The target is a DUF3024 domain-containing protein from Xanthomonadaceae.

Target sequence: MIDSEELHATLRKALEDTSQVFTGHVQDADAYIAQGKDHLLAHVLDPPVLAVAVPNDHARSCKVTIDRLEGYALANSESYWLLYCPEDRLFWLAWGSDPLNLSLSGFSGTDALEVWLC

Starting nanobody, numbered sequentially along the chain: QVQLQESGGGLEQPGGSLRLSCATSGVNIDIIANGWYRQAPGKQRELVATFKLEVLVKYADFVEGRFTISRDNAKNTVYLQMNGLRPEDTAVYYCHAEVIDLDIYEPYEYWGQGTQVTVSS

Every structure here is modelled, and every gain, loss or lack of change is a computed estimate rather than a measurement.

The first design combines K52F and Y105W. In CDR2, Lys52 hydrogen-bonds to the backbone of target Leu117; in CDR3, Tyr105 rests against target Trp95 and Gly96 and makes a backbone hydrogen bond to target Asn56. Computed binding goes down sharply, and no reliable complex emerges. Phenylalanine cannot donate lysine's hydrogen bond and tryptophan may be too bulky, but either mutation could be responsible.

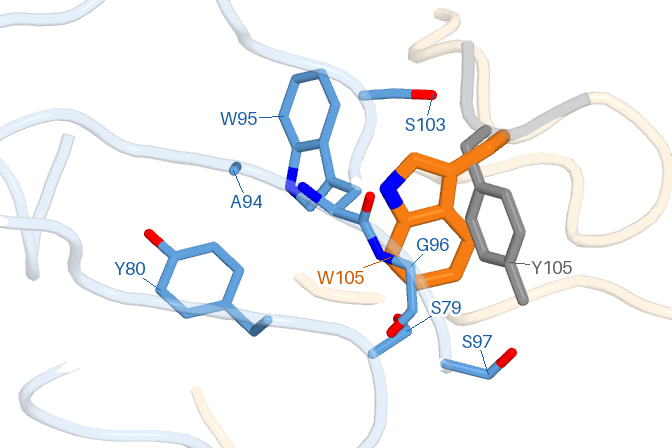
Y105W is laid onto the parent's pose near target Trp95 and Gly96, with the old side chain gray, the new one orange and target residues blue. These views use one predicted model apiece and draw its polar contacts as dashes; only those that persist from model to model count as bonds in the text.

L53F and Y59A both alter CDR2, where Leu53 sits against target His39, Tyr80 and Trp116, and Tyr59 lies along target Gln27. The modelled interface is about as good as before, so the parent sequence stands. Phe53 meets the same rings, while Ala59 loses the packing but keeps the backbone hydrogen bond to Gln27, suggesting that the main chain matters most there.

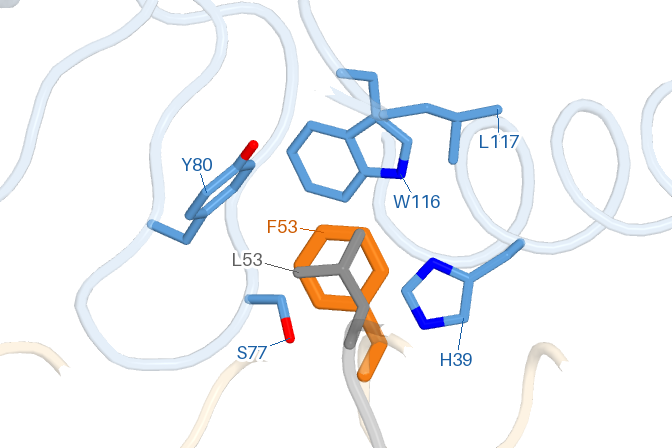
L53F is shown with target His39, Tyr80 and Trp116.

The next design pairs L53Q, at that same aromatic patch, with E106L in CDR3. Glu106 lies against target Asn56 and Asp57 and hydrogen-bonds to the backbone of target Asp57 and His58. The result is expected to be a much weaker binder and cannot be placed reliably. A polar amide probably suits the rings poorly, and leucine has no side-chain group for hydrogen bonding.

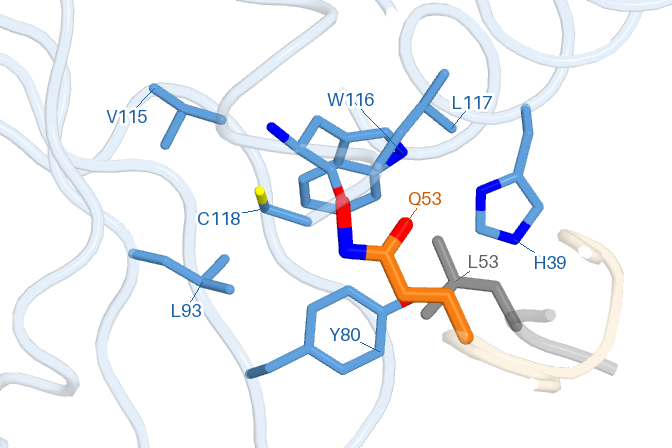
L53Q is shown among target His39, Tyr80 and Trp116.

I32K and L56K put lysines in place of CDR1's Ile32, which touches target Tyr80, and CDR2's Leu56, which covers Gln35 and Gly36 on a target helix. The modelled interface deteriorates severely, leaving the binding mode uncertain. Burying a charge at either nonpolar contact is a plausible cause.

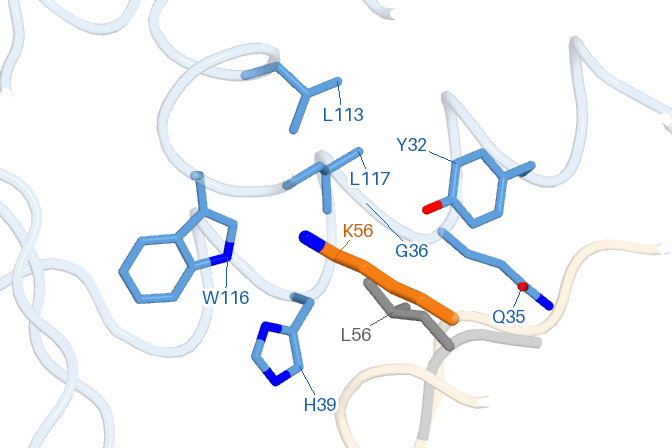
L56K is laid onto the parent's pose beside target Gln35, Gly36 and His39.

I32L reshapes the side chain facing target Tyr80, while L102E adds a charge at a CDR3 position that only grazes target Ser79. Computed binding falls steeply, with no dependable pose. Isoleucine's particular branching may matter, or the glutamate may be unwelcome near the target's acidic Glu78.

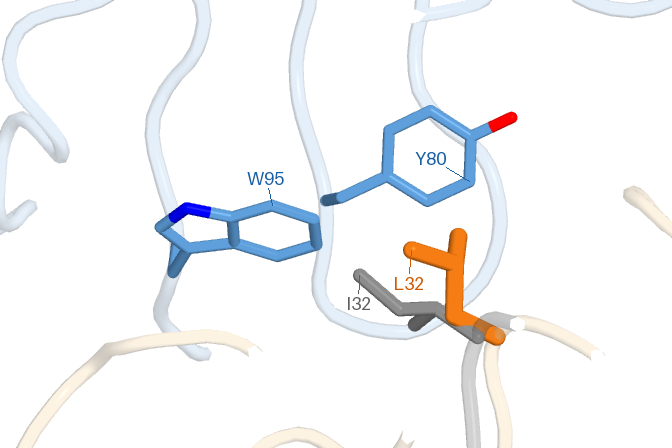
I32L is shown beside target Tyr80 and Trp95.

V55S changes a CDR2 valine in light contact with target His39, and E106T shortens the glutamate that reaches the backbone of target Asp57 and His58. A much weaker binder is expected, and the model settles on no clear arrangement. Threonine may fall short of those backbone groups, although the loss of valine's nonpolar surface could also contribute.

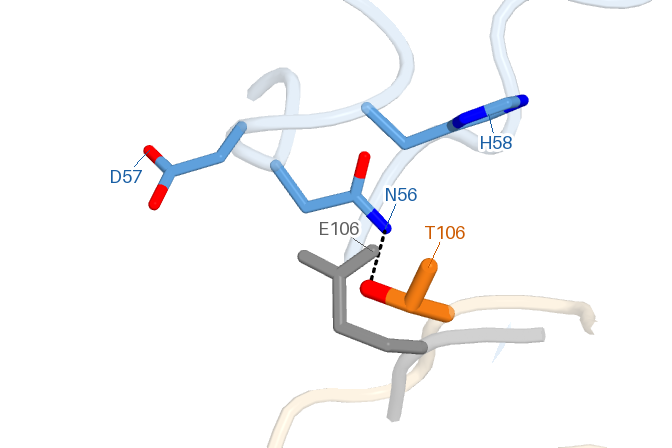
E106T is shown with target Asn56, Asp57 and His58.

In the design carrying V57T and P107E, the residues replaced are CDR2's Val57, which brushes target Tyr32 and Gln35, and CDR3's Pro107, which rests on target His58 and Trp95. Computed binding goes up, and both mutations enter the parent sequence. Glu107 keeps proline's packing and adds hydrogen bonds to target Asn56 and Trp95, and binder Ile32 now reaches Trp95 too. Thr57 remains peripheral, so the glutamate is the likelier contributor, though it is not tested alone.

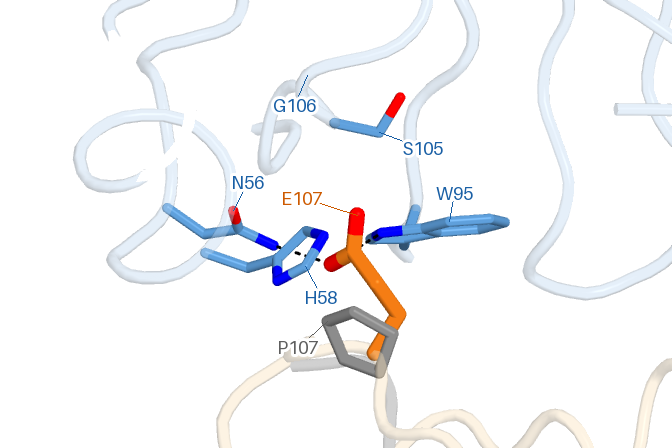
P107E is shown with target Asn56, His58 and Trp95.

I32V and Y105F each remove a small group: a methyl from the isoleucine against target Tyr80 and Trp95, and the hydroxyl from the tyrosine over target Trp95 and Gly96. The modelled interface deteriorates. Phe105 preserves the tyrosine's contacts, whereas Val32 loses Trp95 and hardly reaches Tyr80, which points to poorer packing at binder position 32.

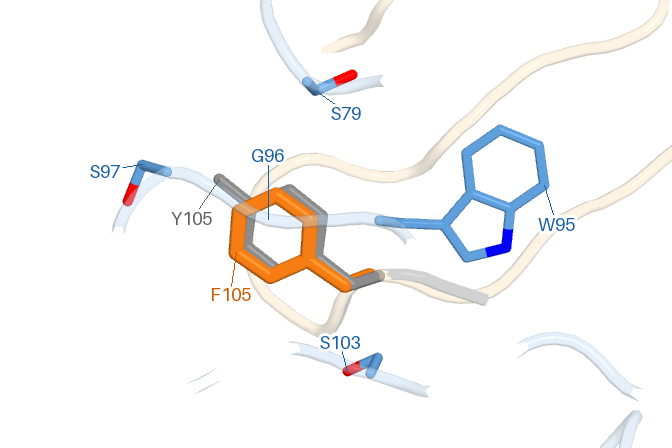
Y105F is shown near target Trp95, Gly96 and Ser97.

L53Q returns, now with Y59S, changing the leucine among the target's rings and the tyrosine along target Gln27. Computed binding drops heavily and no trustworthy pose is found. Since alanine was tolerated at position 59 and glutamine at 53 has accompanied a large loss before, suspicion falls mainly on L53Q.

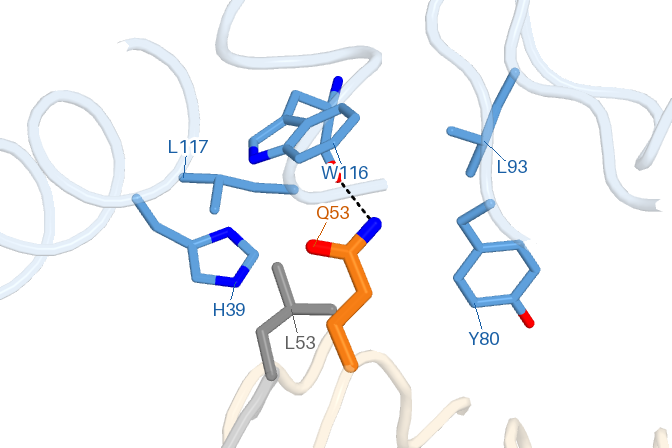
L53Q is shown facing target His39, Tyr80 and Trp116.

D30S and K58L each remove a charge. Asp30 in CDR1 hydrogen-bonds to target Ser79 but lies near target Glu78, and Lys58 in CDR2 leans on target Val26 and Tyr32. This design is expected to be a stronger binder and becomes the parent sequence. Ser30 only skims Ser79, and Leu58 keeps the lysine's partners. Relief of repulsion from Glu78 and a better match to a nonpolar surface may both help.

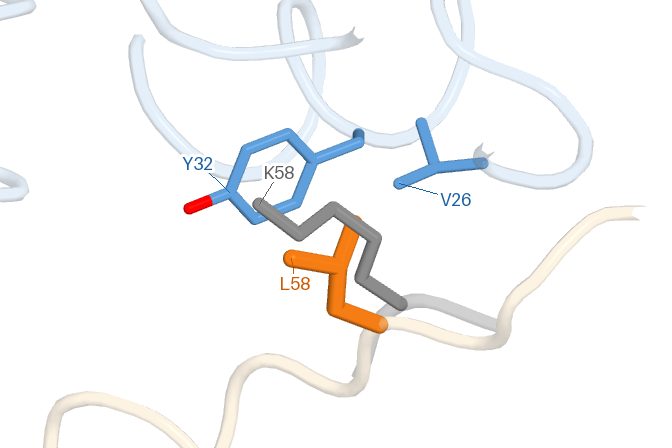
K58L is shown against target Val26 and Tyr32.

V55L enlarges the residue at the edge of target His39, while E106N neutralizes and shortens the glutamate beside target Asp57. Computed binding goes down a long way. Asn106 retains the backbone hydrogen bonds, and Leu55 still makes little contact. Elsewhere some hydrogen bonds appear, but binder Ile32 loses target Tyr80 and binder Leu53 loses target Trp116. That loosened packing may outweigh the removal of a like-charge pair.

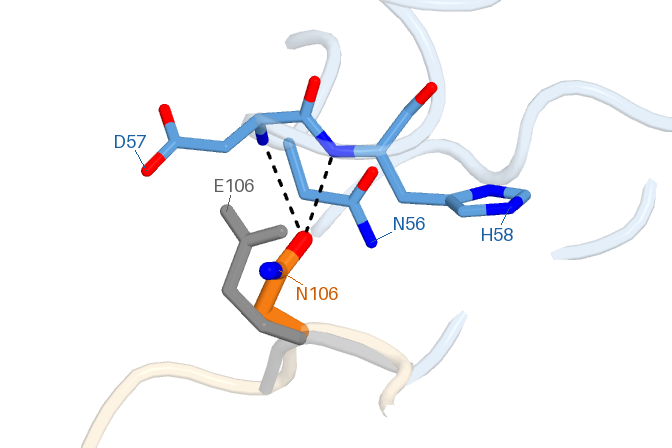
E106N is shown with target Asn56, Asp57 and His58.

N34L changes a CDR1 residue with no consistent target contact, and L56I moves the branch point of the side chain over target Gln35 and Gly36. The modelled interface improves, and both mutations are carried forward. Ile56 now lies along the helix against target Tyr32, Gln35 and His39; binder Lys52 gains a hydrogen bond to Tyr32, and binder Thr57 bonds to Gln35. Isoleucine seems to seat CDR2 better, although Leu34, still away from the target, could help indirectly.

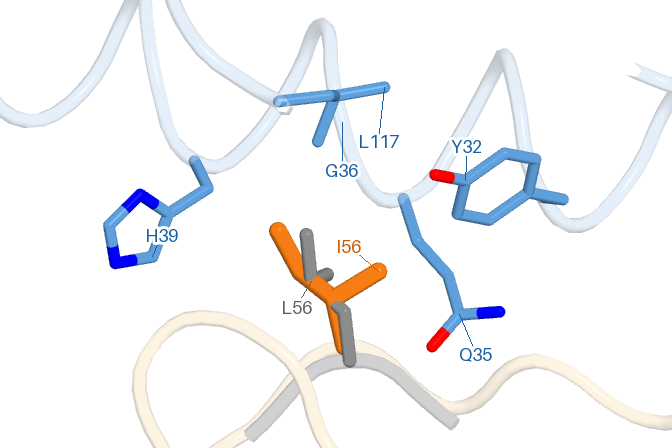
L56I is shown along target Tyr32, Gln35, Gly36 and His39.

L53V shortens the leucine against target His39, Tyr80 and Trp116, and I56L undoes the change along the helix. The prediction is for a far weaker binder. Val53 no longer reaches Trp116, and Leu56 gives up target Tyr32 and His39 for Gly36 and Leu117. Binder Lys52 loses its bond to Tyr32 and binder Thr57 its backbone bond to Gln35, so both mutations may loosen CDR2.

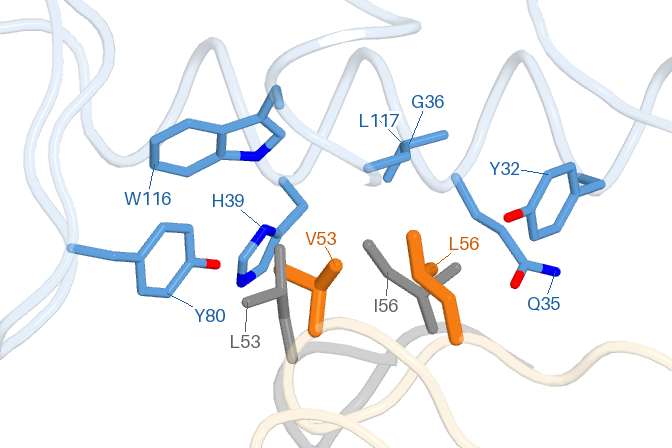
I56L and L53V are shown with target Tyr32, Gln35, His39, Tyr80 and Trp116.

L58F places a ring where leucine meets target Val26 and Tyr32, and Y105K removes the ring covering target Trp95 and Gly96. The modelled interface deteriorates greatly. Phe58 keeps the same partners, but Lys105 makes only glancing contacts, and framework residues Glu64 and Gly65 lose their backbone hydrogen bonds to target Gln27. A flexible, charged chain is probably a poor substitute for a flat ring against tryptophan.

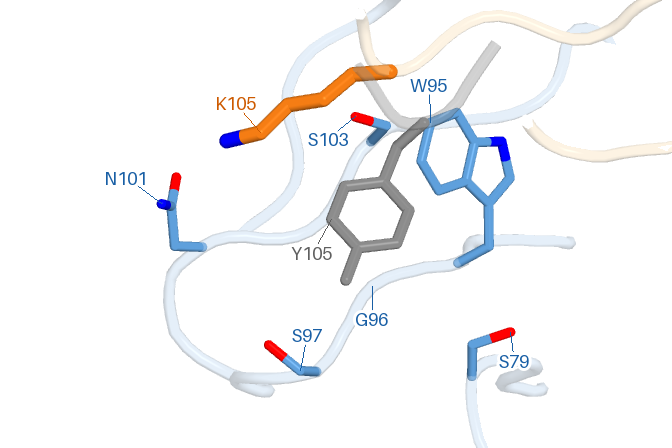
Y105K is shown near target Trp95, Gly96, Asn101 and Ser103.

K52W and E107N replace Lys52, bonded to target Tyr32 and the Leu117 backbone, and Glu107, bonded to target Asn56 and Trp95. Computed binding goes down drastically, and the complex cannot be modelled with confidence. Tryptophan is unlikely to reproduce lysine's polar contacts, and asparagine may be too short to match glutamate's.

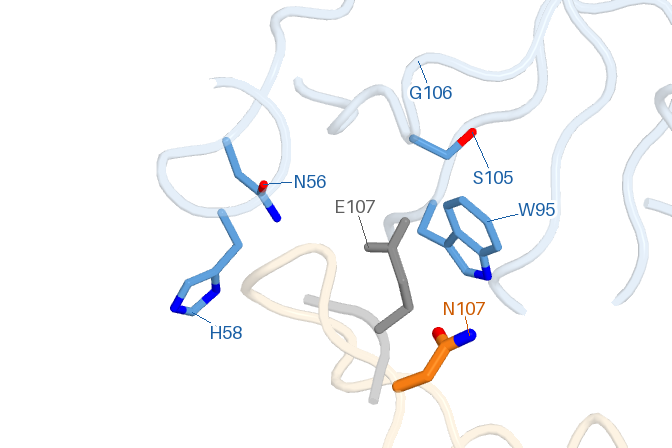
E107N is shown with target Asn56, His58 and Trp95.

I56L is next paired with T57P, altering the isoleucine along the target helix and the threonine bonded to target Gln35. The design is expected to bind much more weakly. Leu56 loses target Tyr32, Pro57 makes only faint contact, and binder Lys52 again loses its bond to Tyr32. Proline lacks both a hydroxyl and a backbone NH, while the recurring loss at Lys52 suggests that isoleucine supports that bond.

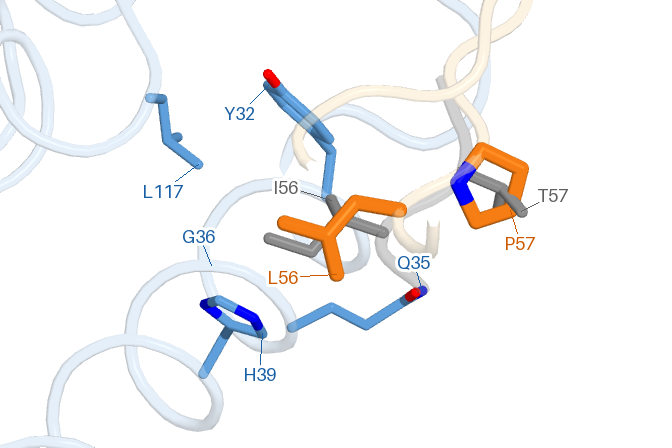
I56L and T57P are shown beside target Tyr32, Gln35 and His39.

E106S and E107T shorten the adjacent CDR3 glutamates, which together engage target Asn56, Asp57, His58 and Trp95. The modelled interface deteriorates badly, with no well-defined pose remaining. Small hydroxyl side chains probably cannot supply the same combination of packing and hydrogen bonding.

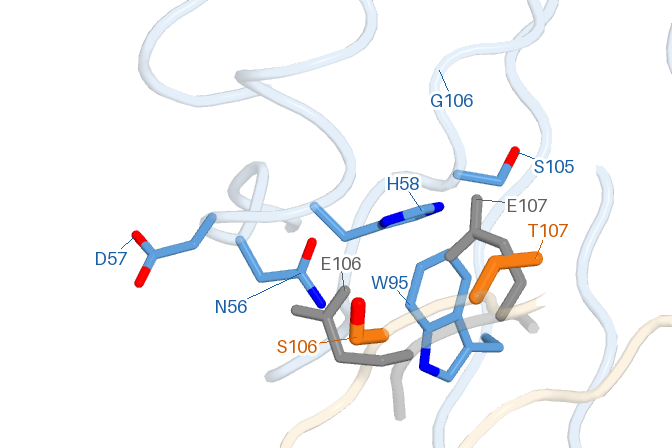
E107T and E106S are shown with target Asn56, Asp57, His58 and Trp95.

L53Y and I100H introduce rings in place of the leucine against target His39, Tyr80 and Trp116 and the CDR3 isoleucine against target Trp95. Computed binding is far lower. Tyr53 keeps its partners and adds a hydrogen bond to the Trp116 backbone, and His100 touches Tyr80 as well as Trp95. Binder Glu107 loses its bond to target Asn56, but the contacts hardly explain so large a fall.

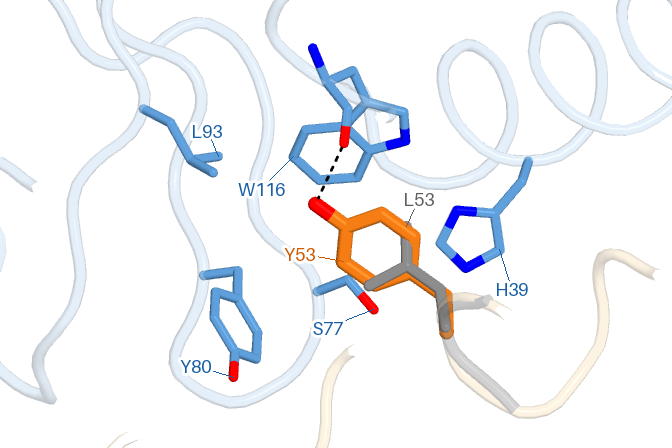
L53Y is shown with target His39, Tyr80 and Trp116.

Another design joins L53Y to I100F, again replacing the leucine in the aromatic patch and the isoleucine on target Trp95. It too is expected to be a much weaker binder. Tyr53 makes the same contacts as before, while Phe100 meets target Trp95 and Ser103, and binder Tyr105 loses Trp95. A ring at position 100 may crowd CDR3, or the tyrosine hydroxyl may be costly to bury; these designs cannot separate the two.

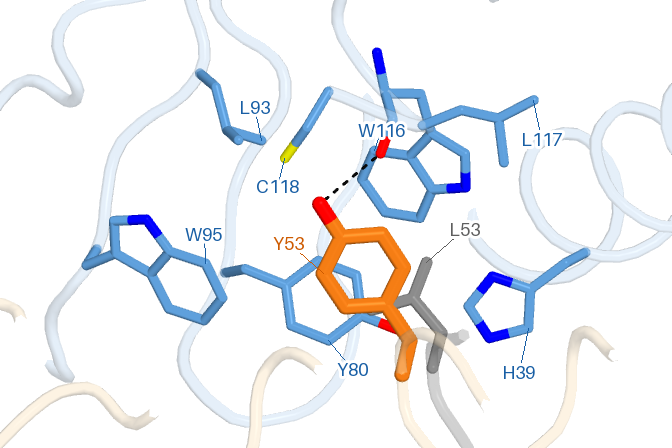
L53Y is shown among target His39, Tyr80, Trp95 and Trp116.

The best design overall carries D30S, N34L, L56I, V57T, K58L and P107E. Its interface is confidently modelled, and it is expected to be a far stronger binder than the starting nanobody.

Final sequence: QVQLQESGGGLEQPGGSLRLSCATSGVNISIIALGWYRQAPGKQRELVATFKLEVITLYADFVEGRFTISRDNAKNTVYLQMNGLRPEDTAVYYCHAEVIDLDIYEEYEYWGQGTQVTVSS

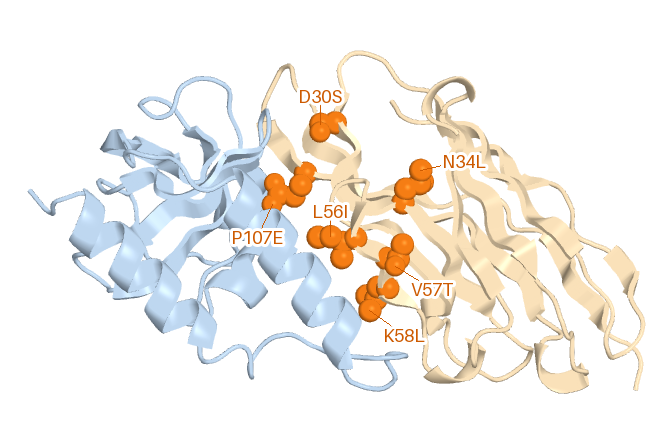
The whole final complex is shown with the target pale blue, the binder pale orange and the side chains that differ from the start as orange spheres.

For this target, the predictions favor a closely fitted CDR2. Binder position 53 needs a nonpolar side chain long enough to reach target Trp116, such as leucine or possibly phenylalanine. Isoleucine at 56, threonine at 57 and lysine at 52 engage the helix bearing target Tyr32 and Gln35, while leucine at 58 covers target Val26 and Tyr32. Binder position 59 appears to contribute mainly through its backbone.

Around target Tyr80 and Trp95, the predictions favor isoleucine at binder positions 32 and 100, tyrosine at 105, and glutamates at 106 and 107, even though Glu106 lies near target Asp57. A neutral residue at binder position 30 appears to suit the neighborhood of target Glu78. They disfavor polar or charged residues at the hydrophobic contacts, shorter side chains at 32, 53, 106 and 107, aromatic replacements at 52 and 100, and proline at 57. Because the mutations are all tested in pairs, each single-position preference remains an inference.